# Side-chain edits to a nanobody against a Curvibacter META domain-containing protein

The site on this META domain-containing protein from Curvibacter poses a mixed chemical problem. Its strands display arginines and glutamines beside a phenylalanine, while its loops contribute prolines, methionines and a leucine. A binder must cover the nonpolar surface while accommodating the charged and polar groups next to it. All structures and binding effects described here are computed, not measured.

Target sequence: MVQRSFVRPRFRALPALLATATLLSACAQAPALPELSDTRWQGDGHPPTQLRLDASGQASGFGGCNRFSGRWRIEGGQLRLGPLATTRMMCLTPGGEQEGPFLASLEATRSARLEGGRLLLLDAQGQVLQTLQPAP

Starting nanobody: QVQLQESGGGLVQPGGSLRLSCAASGSTSSIFIAGWYRQAPGKQREPVAISDEGGRTEYAEPVKGRFTISRDNAQNKVYLQMNSLKPEDTAVYYCWLFFQDSFDESWGQGTQVTVSS

Co-folded model of the target and the binder:
């Protein structure tokens, strides 16, 4: 009759590896907006339109006839410009007729990207509203 | 700060000519847009001519073919050649400059043009 002594192995409580596999909050990875602070842009109008975006959140420029000013900001990952205020000079035609559409396109802007060194301003549907070149 | 000095106004007979000059001083920035505006008594100030950075020009309909805007960027001067002057061209003429770097405009004090027999 063989007696076998069994030593029971001591179990160790391992701390549960909380796989805090965090969903790394790649929160809403729309393409990142380009760096826009202290930038200057020029459109193709006659005379050319201009847009300045400064680091303080001021937007300013020339709409083809009048100066404009207002605010720009990033809000919920979207680029927002306006409301825009203008000076009230009388305009030459046809060149002055571009101003209304240009300013409206700025206020409709929701996104932007850089493409070949040009700034594309996009609406909420991703349609291109403006294609601007670096101003000198 | 930029200062604009207009010159070349005066009294002229119908069919005559004048050359207006506008000299800019105190600016280190280049002119982006140059223009001439005019204001007749009791009327709103109206645009006459503009010249953009690329040298493109635009004119008010009443002056097309008679007036020519030009600019000398090296001297920061802007000109308005006015030919075939008419009594309805009688006004105070203002130089207007928009500068590239400042995005600021400047106005001259105005020069009187009177077209009368």
């Amino acid at each position: 009759m063989v007696q076998r002594s069994f030593v029971r192995p001591r179990f160790r409580a391992l701390p549960a590896l909380l796989a805090t596999a965090t969903l790394l909050s790649a929160c809403a990875q729309a393409p990142a907006l380009p760096e826009l602070s202290d930038t200057r842009w020029q459109g193709d109008g006659h005379p050319p339109t201009q847009l300045r975006l400064d680091a303080s959140g001021q937007a300013s420029g020339f709409g083809g006839c009048n100066r404009f000013s207002g605010r720009w900001r990033i809000e919920g990952g979207q680029l927002r410009l306006g409301p825009l205020a203008t000076t009230r000079m009388m305009c030459l035609t046809p060149g002055g007729e571009q101003e209304g559409p240009f300013l409206a396109s700025l206020e409709a802007t929701r996104s932007a990207r850089l493409e070949g060194g040009r700034l594309l301003l996009l609406d909420a549907q991703g349609q291109v509203l403006q294609t601007l070149q670096p101003a000198p | 700060q930029v200062q604009l000095q207009e010159s070349g106004g005066g009294l002229v007979q119908p069919g005559g000519s004048l050359r207006l000059s506008c000299a800019a001083s105190g600016s280190t920035s280049s002119i982006f847009i140059a223009g001439w505006y005019r204001q007749a008594p009791g009327k709103q100030r109206e645009p006459v001519a503009i010249s953009d950075e690329g040298g493109r020009t635009e004119y008010a309909e009443p002056v097309k073919g008679r007036f020519t805007i030009s600019r000398d960027n090296a001297q920061n001067k802007v000109y308005l050649q006015m030919n075939s002057l008419k009594p309805e061209d009688t006004a105070v003429y203002y130089c207007w400059l928009f500068f590239q770097d400042s995005f600021d405009e400047s106005w001259g004090q105005g020069t009187q043009v009177t077209v009368s027999s």

Each round edits the parent sequence, the best design so far, and is compared with it. Residues are numbered sequentially along each chain, without an antibody numbering scheme. Residues belong to the binder unless identified as the target's.

## Round 1: I33->L

I33, in CDR1, rests against target P47 and F62. Its replacement by leucine ranks far worse and is discarded. The variant has no reliable binding pose. Because the two residues are isomers, the position probably depends on shape as well as hydrophobicity.

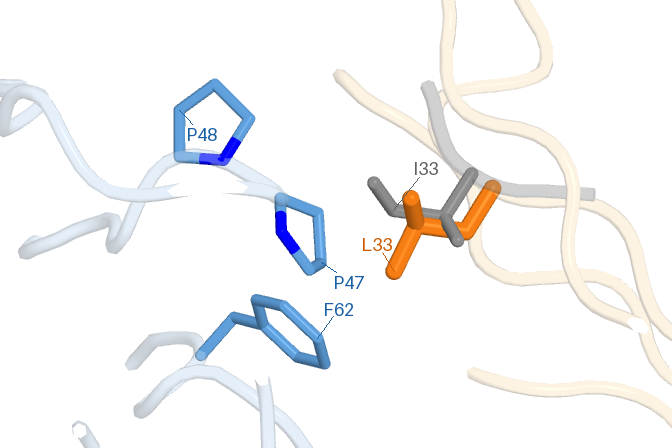
I33->L near target P47, P48 and F62, with the old side chain gray, the new one orange and target residues blue. The close-ups each come from a single predicted structure, whose polar contacts are dashed; the discussion ignores those that don't recur across predictions.

## Round 2: E53->L and D101->Y

E53 in CDR2 grazes target P136, while D101 in CDR3 forms a salt bridge and a backbone hydrogen bond with target R40. The pair is predicted to destabilize the complex and is dropped. L53 finds no lasting contact. Y101 keeps the backbone bond and reaches target P136, but cannot form the salt bridge, and R56 loses its hydrogen bond to target H46. These polar losses may explain the decline, although the edits are not separated.

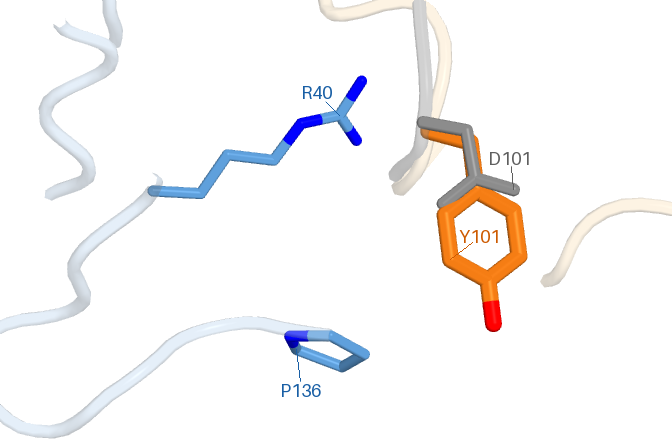
D101->Y with target R40 and P136.

## Round 3: I50->P

I50 in CDR2 lies against target P47 and L92. Proline is predicted to be very harmful here, so the parent sequence stands. No dependable pose emerges. Proline shortens the side chain, removes the backbone NH and restricts the backbone, any of which could disrupt this nonpolar contact.

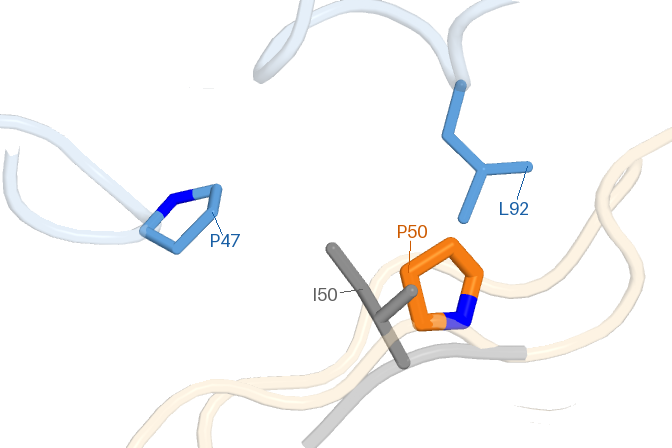
I50->P superposed on the parent pose, with target P47 and L92.

## Round 4: F32->L and D104->G

F32 in CDR1 contacts target P48 and Q50, and D104 in CDR3 only brushes target R67. The double variant ranks far worse and is set aside. Its placement on the target is uncertain. Loss of the aromatic face, added loop flexibility from glycine, or both could be responsible.

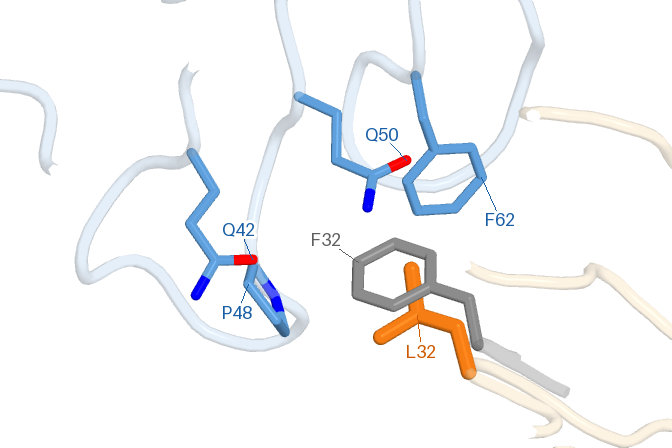
F32->L with target Q42, P48, Q50 and F62.

## Round 5: D52->E and S102->Y

D52 in CDR2 touches target P47 and P48, whereas S102 in CDR3 has no consistent partner. Together the edits are predicted to stabilize the complex, and both enter the parent sequence. E52 now lies against target H46 and P47, and Y102 makes a backbone hydrogen bond to target R52. F103 gains target R40 and A135 but leaves target G61, and E58 loses its bond to the backbone of target G95. Longer reach at position 52 or a reseated CDR3 could account for the gain.

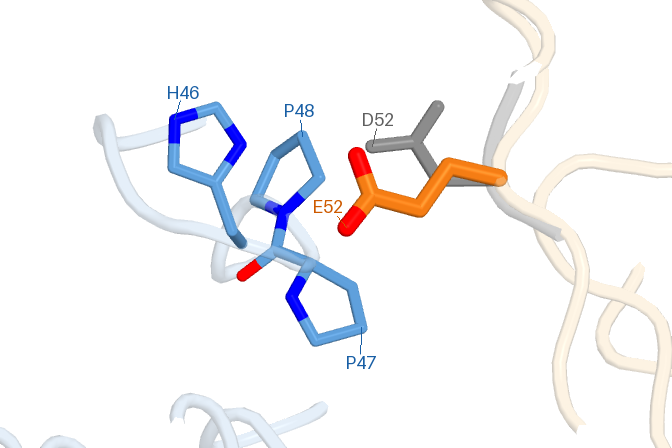
D52->E with target H46, P47 and P48.

## Round 6: F32->Y

In the current parent, F32 meets target Q42, P48 and Q50. Adding a hydroxyl is predicted to destabilize the complex severely, and phenylalanine stays. Y32 retains only target Q50, while I50 separates from target P47 and E105 loses a salt bridge to target R67. The ring probably occupies a space with little room for an extra polar group.

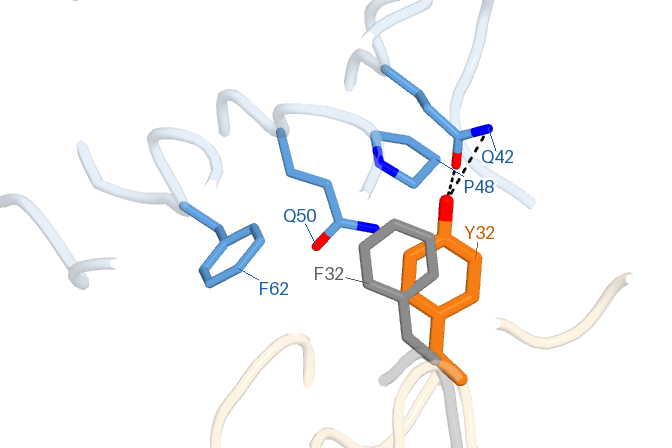
F32->Y with target Q42, P48, Q50 and F62.

## Round 7: R56->S

R56 in CDR2 lies along target H46. The serine variant ranks worse and is not kept. S56 makes no persistent contact and I50 loses target P47, although E52 gains a hydrogen bond to target H46. Serine is likely too short to cover the histidine as arginine does.

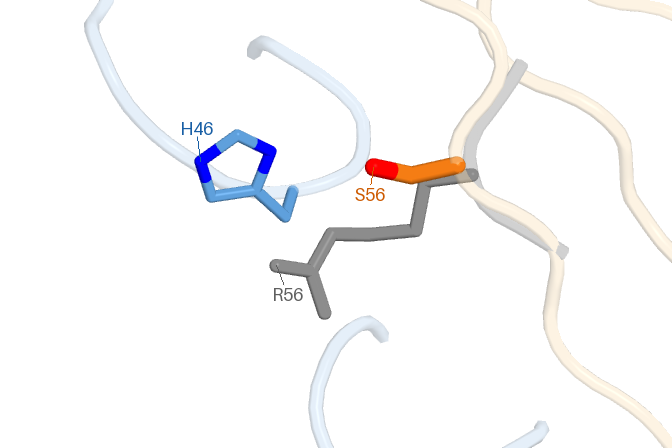
R56->S with target H46.

## Round 8: D101->E and F103->L

D101 holds a backbone hydrogen bond to target R40, and its CDR3 neighbor F103 spreads across target R40, Q50, L51, R52 and A135. This combination ranks better and becomes the parent sequence. E101 preserves the backbone bond, and L103 covers target R40, Q50 and R52. E105 loses its contact and salt bridge with target R67. The reduced contacts do not explain the improvement, and neither edit can be credited alone.

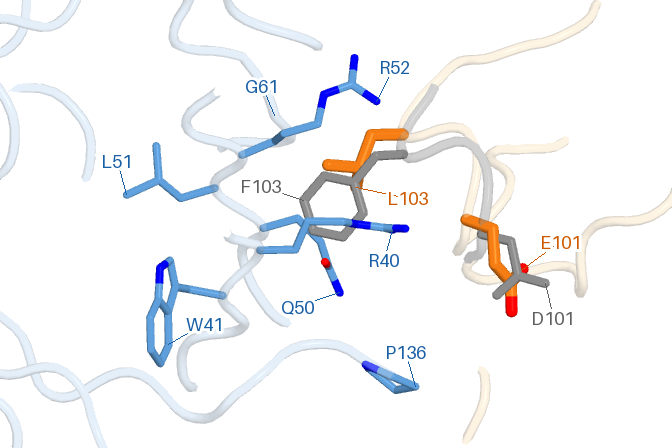
F103->L and D101->E with target R40, Q50, L51, R52 and nearby residues.

## Round 9: E52->N

E52 sits against target H46 and P47. Asparagine is predicted to be harmless but offers no advantage, so glutamate remains. N52 touches only target P47, which I50 releases. Meanwhile E53 reaches target P48 and E58 regains its bond to the backbone of target G95. These changes may offset one another, and a negative charge appears dispensable here.

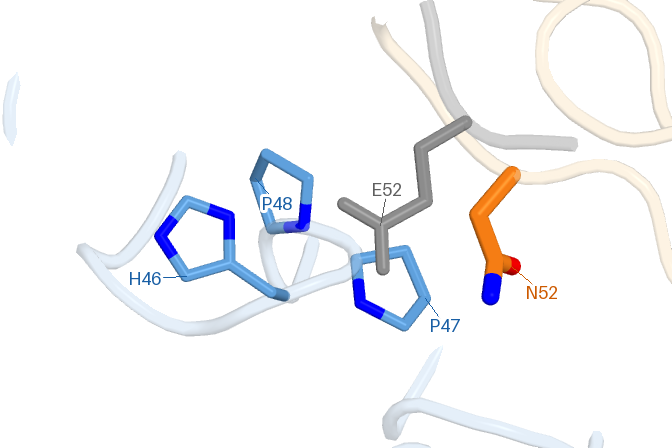
E52->N with target H46, P47 and P48.

## Round 10: I33->T

I33 still contacts target P47 and F62. Threonine ranks far worse, leaving the parent unchanged. The model finds no trustworthy pose. Threonine keeps the beta branch but is smaller and polar. Taken with the leucine result, this suggests that both isoleucine's shape and its nonpolar bulk matter.

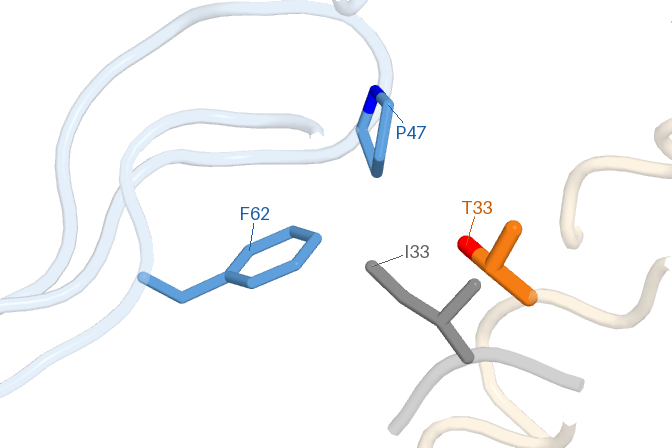
I33->T with target P47 and F62.

## Round 11: I33->F and F98->L

I33 touches target P47 and F62, and F98 in CDR3 touches target F62 and R67. The edits are predicted to be strongly harmful, and neither is retained. The binder shifts, leaving both new residues without stable contacts. I50 and E52 lose target P47, and Q100 loses a backbone bond to target R40. Given its earlier sensitivity, position 33 is a plausible cause, but L98 may contribute.

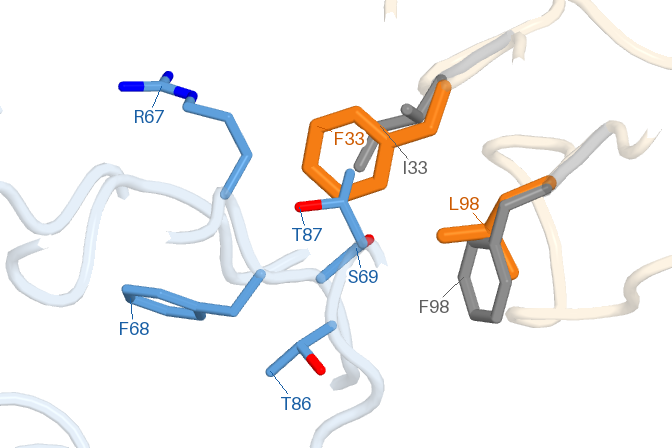
I33->F and F98->L with the parent superposed on the variant pose, showing target R67, F68, S69, T86 and T87.

## Round 12: Y59->L and W96->I

Y59 in CDR2 has marginal contact with target L92, and W96 in CDR3 meets target F62 and M89. The variant ranks about level with the parent, which is kept. L59 remains peripheral, and I96 touches only target M89. Y37 gains a hydrogen bond to the backbone of target M90, and Q100 and E101 gain backbone bonds to target R52. These may compensate for the smaller side chain at position 96.

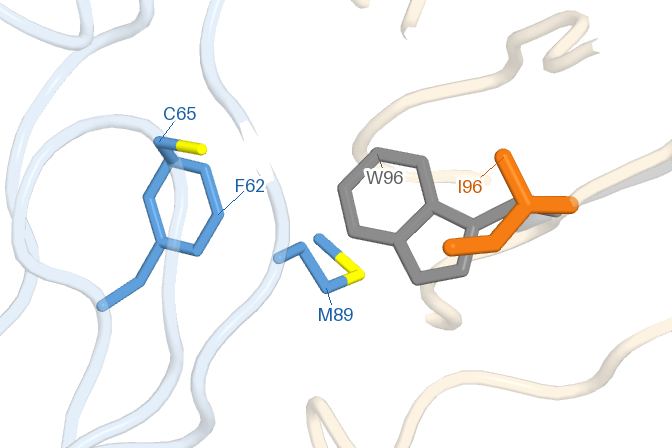
W96->I with target F62, C65 and M89.

## Round 13: F32->Y and Q100->V

F32 now contacts target P48, Q50 and F62, while Q100 in CDR3 makes a backbone hydrogen bond to target R40. A large destabilization is predicted, and the pair is rejected. No well-defined pose results. Tyrosine alone is very harmful in round 6, so it may suffice here, leaving the effect of valine unknown.

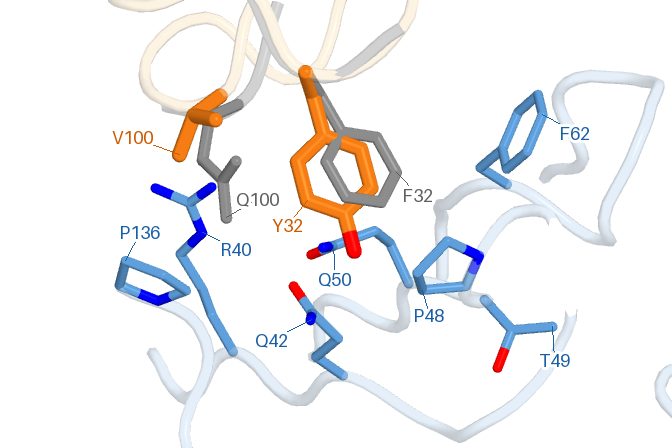
F32->Y and Q100->V superposed on the parent pose, with target R40, Q42, P48, Q50, F62 and nearby residues.

## Round 14: F98->M

F98 lies against target F62 and R67. Methionine is predicted to be helpful and is carried forward. M98 keeps both partners, E101 gains a salt bridge to target R40, and Q100 and E101 form backbone bonds to target R52. The Q100 bond to target R40, the W96 contact with target F62 and a D104 salt bridge to target R67 disappear. A flexible, unbranched side chain may let CDR3 settle more favorably against the target strands.

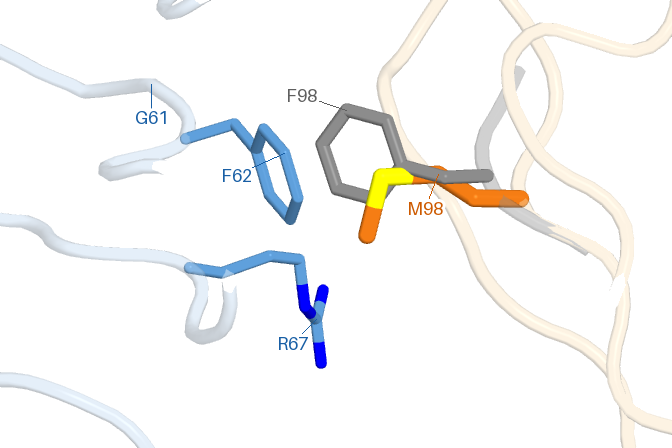
F98->M with target G61, F62 and R67.

## Round 15: Y102->F

Y102 now only skims target R52. Removing its hydroxyl leaves the ranking essentially unchanged, and tyrosine stays. F102 is equally peripheral, suggesting that the hydroxyl contributes little.

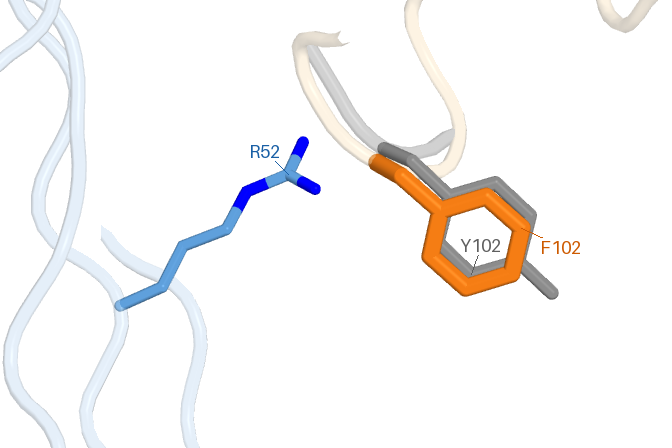
Y102->F with target R52.

## Final design and target preferences

The best design is the round 14 variant, carrying D52->E, F98->M, D101->E, S102->Y and F103->L. It ranks far better than the starting nanobody, and its interface is predicted with confidence.

Final sequence: QVQLQESGGGLVQPGGSLRLSCAASGSTSSIFIAGWYRQAPGKQREPVAISEEGGRTEYAEPVKGRFTISRDNAQNKVYLQMNSLKPEDTAVYYCWLMFQEYLDESWGQGTQVTVSS

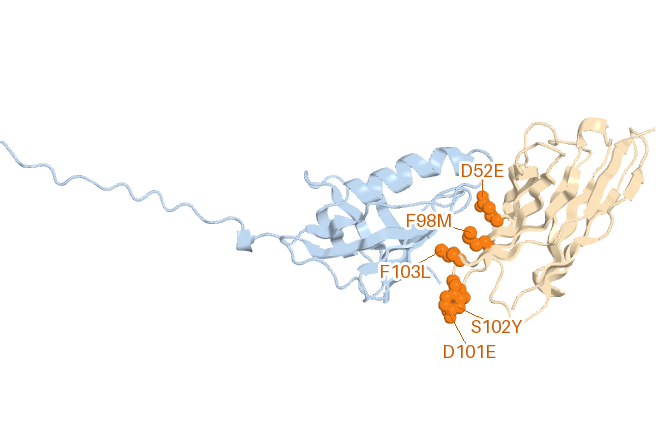
The final complex, with the target pale blue, the binder pale orange and side chains that differ from the start as orange spheres.

The predictions favor a closely fitted nonpolar center: F32 against target P48, Q50 and F62, I33 against target P47 and F62, and I50 against target P47 and L92. Nearby, they favor a long side chain at position 56 over target H46. Framework Y37, Q44, P47 and W107 cover target M89 to L92, although no edit tests them.

In CDR3, the predictions favor flexible methionine at position 98 beside target F62 and R67. They also favor the pairing of acidic E101, near target R40, with aliphatic L103 against target Q50 and R52. Backbone hydrogen bonds to target R40 and R52 complete this edge.

Positions 52, 59, 96 and 102 tolerate the alternatives noted above, with 59 and 96 tested only together. The predictions argue against reshaping I33 or making it polar, adding a hydroxyl to F32, placing proline at position 50 and shortening R56 to serine.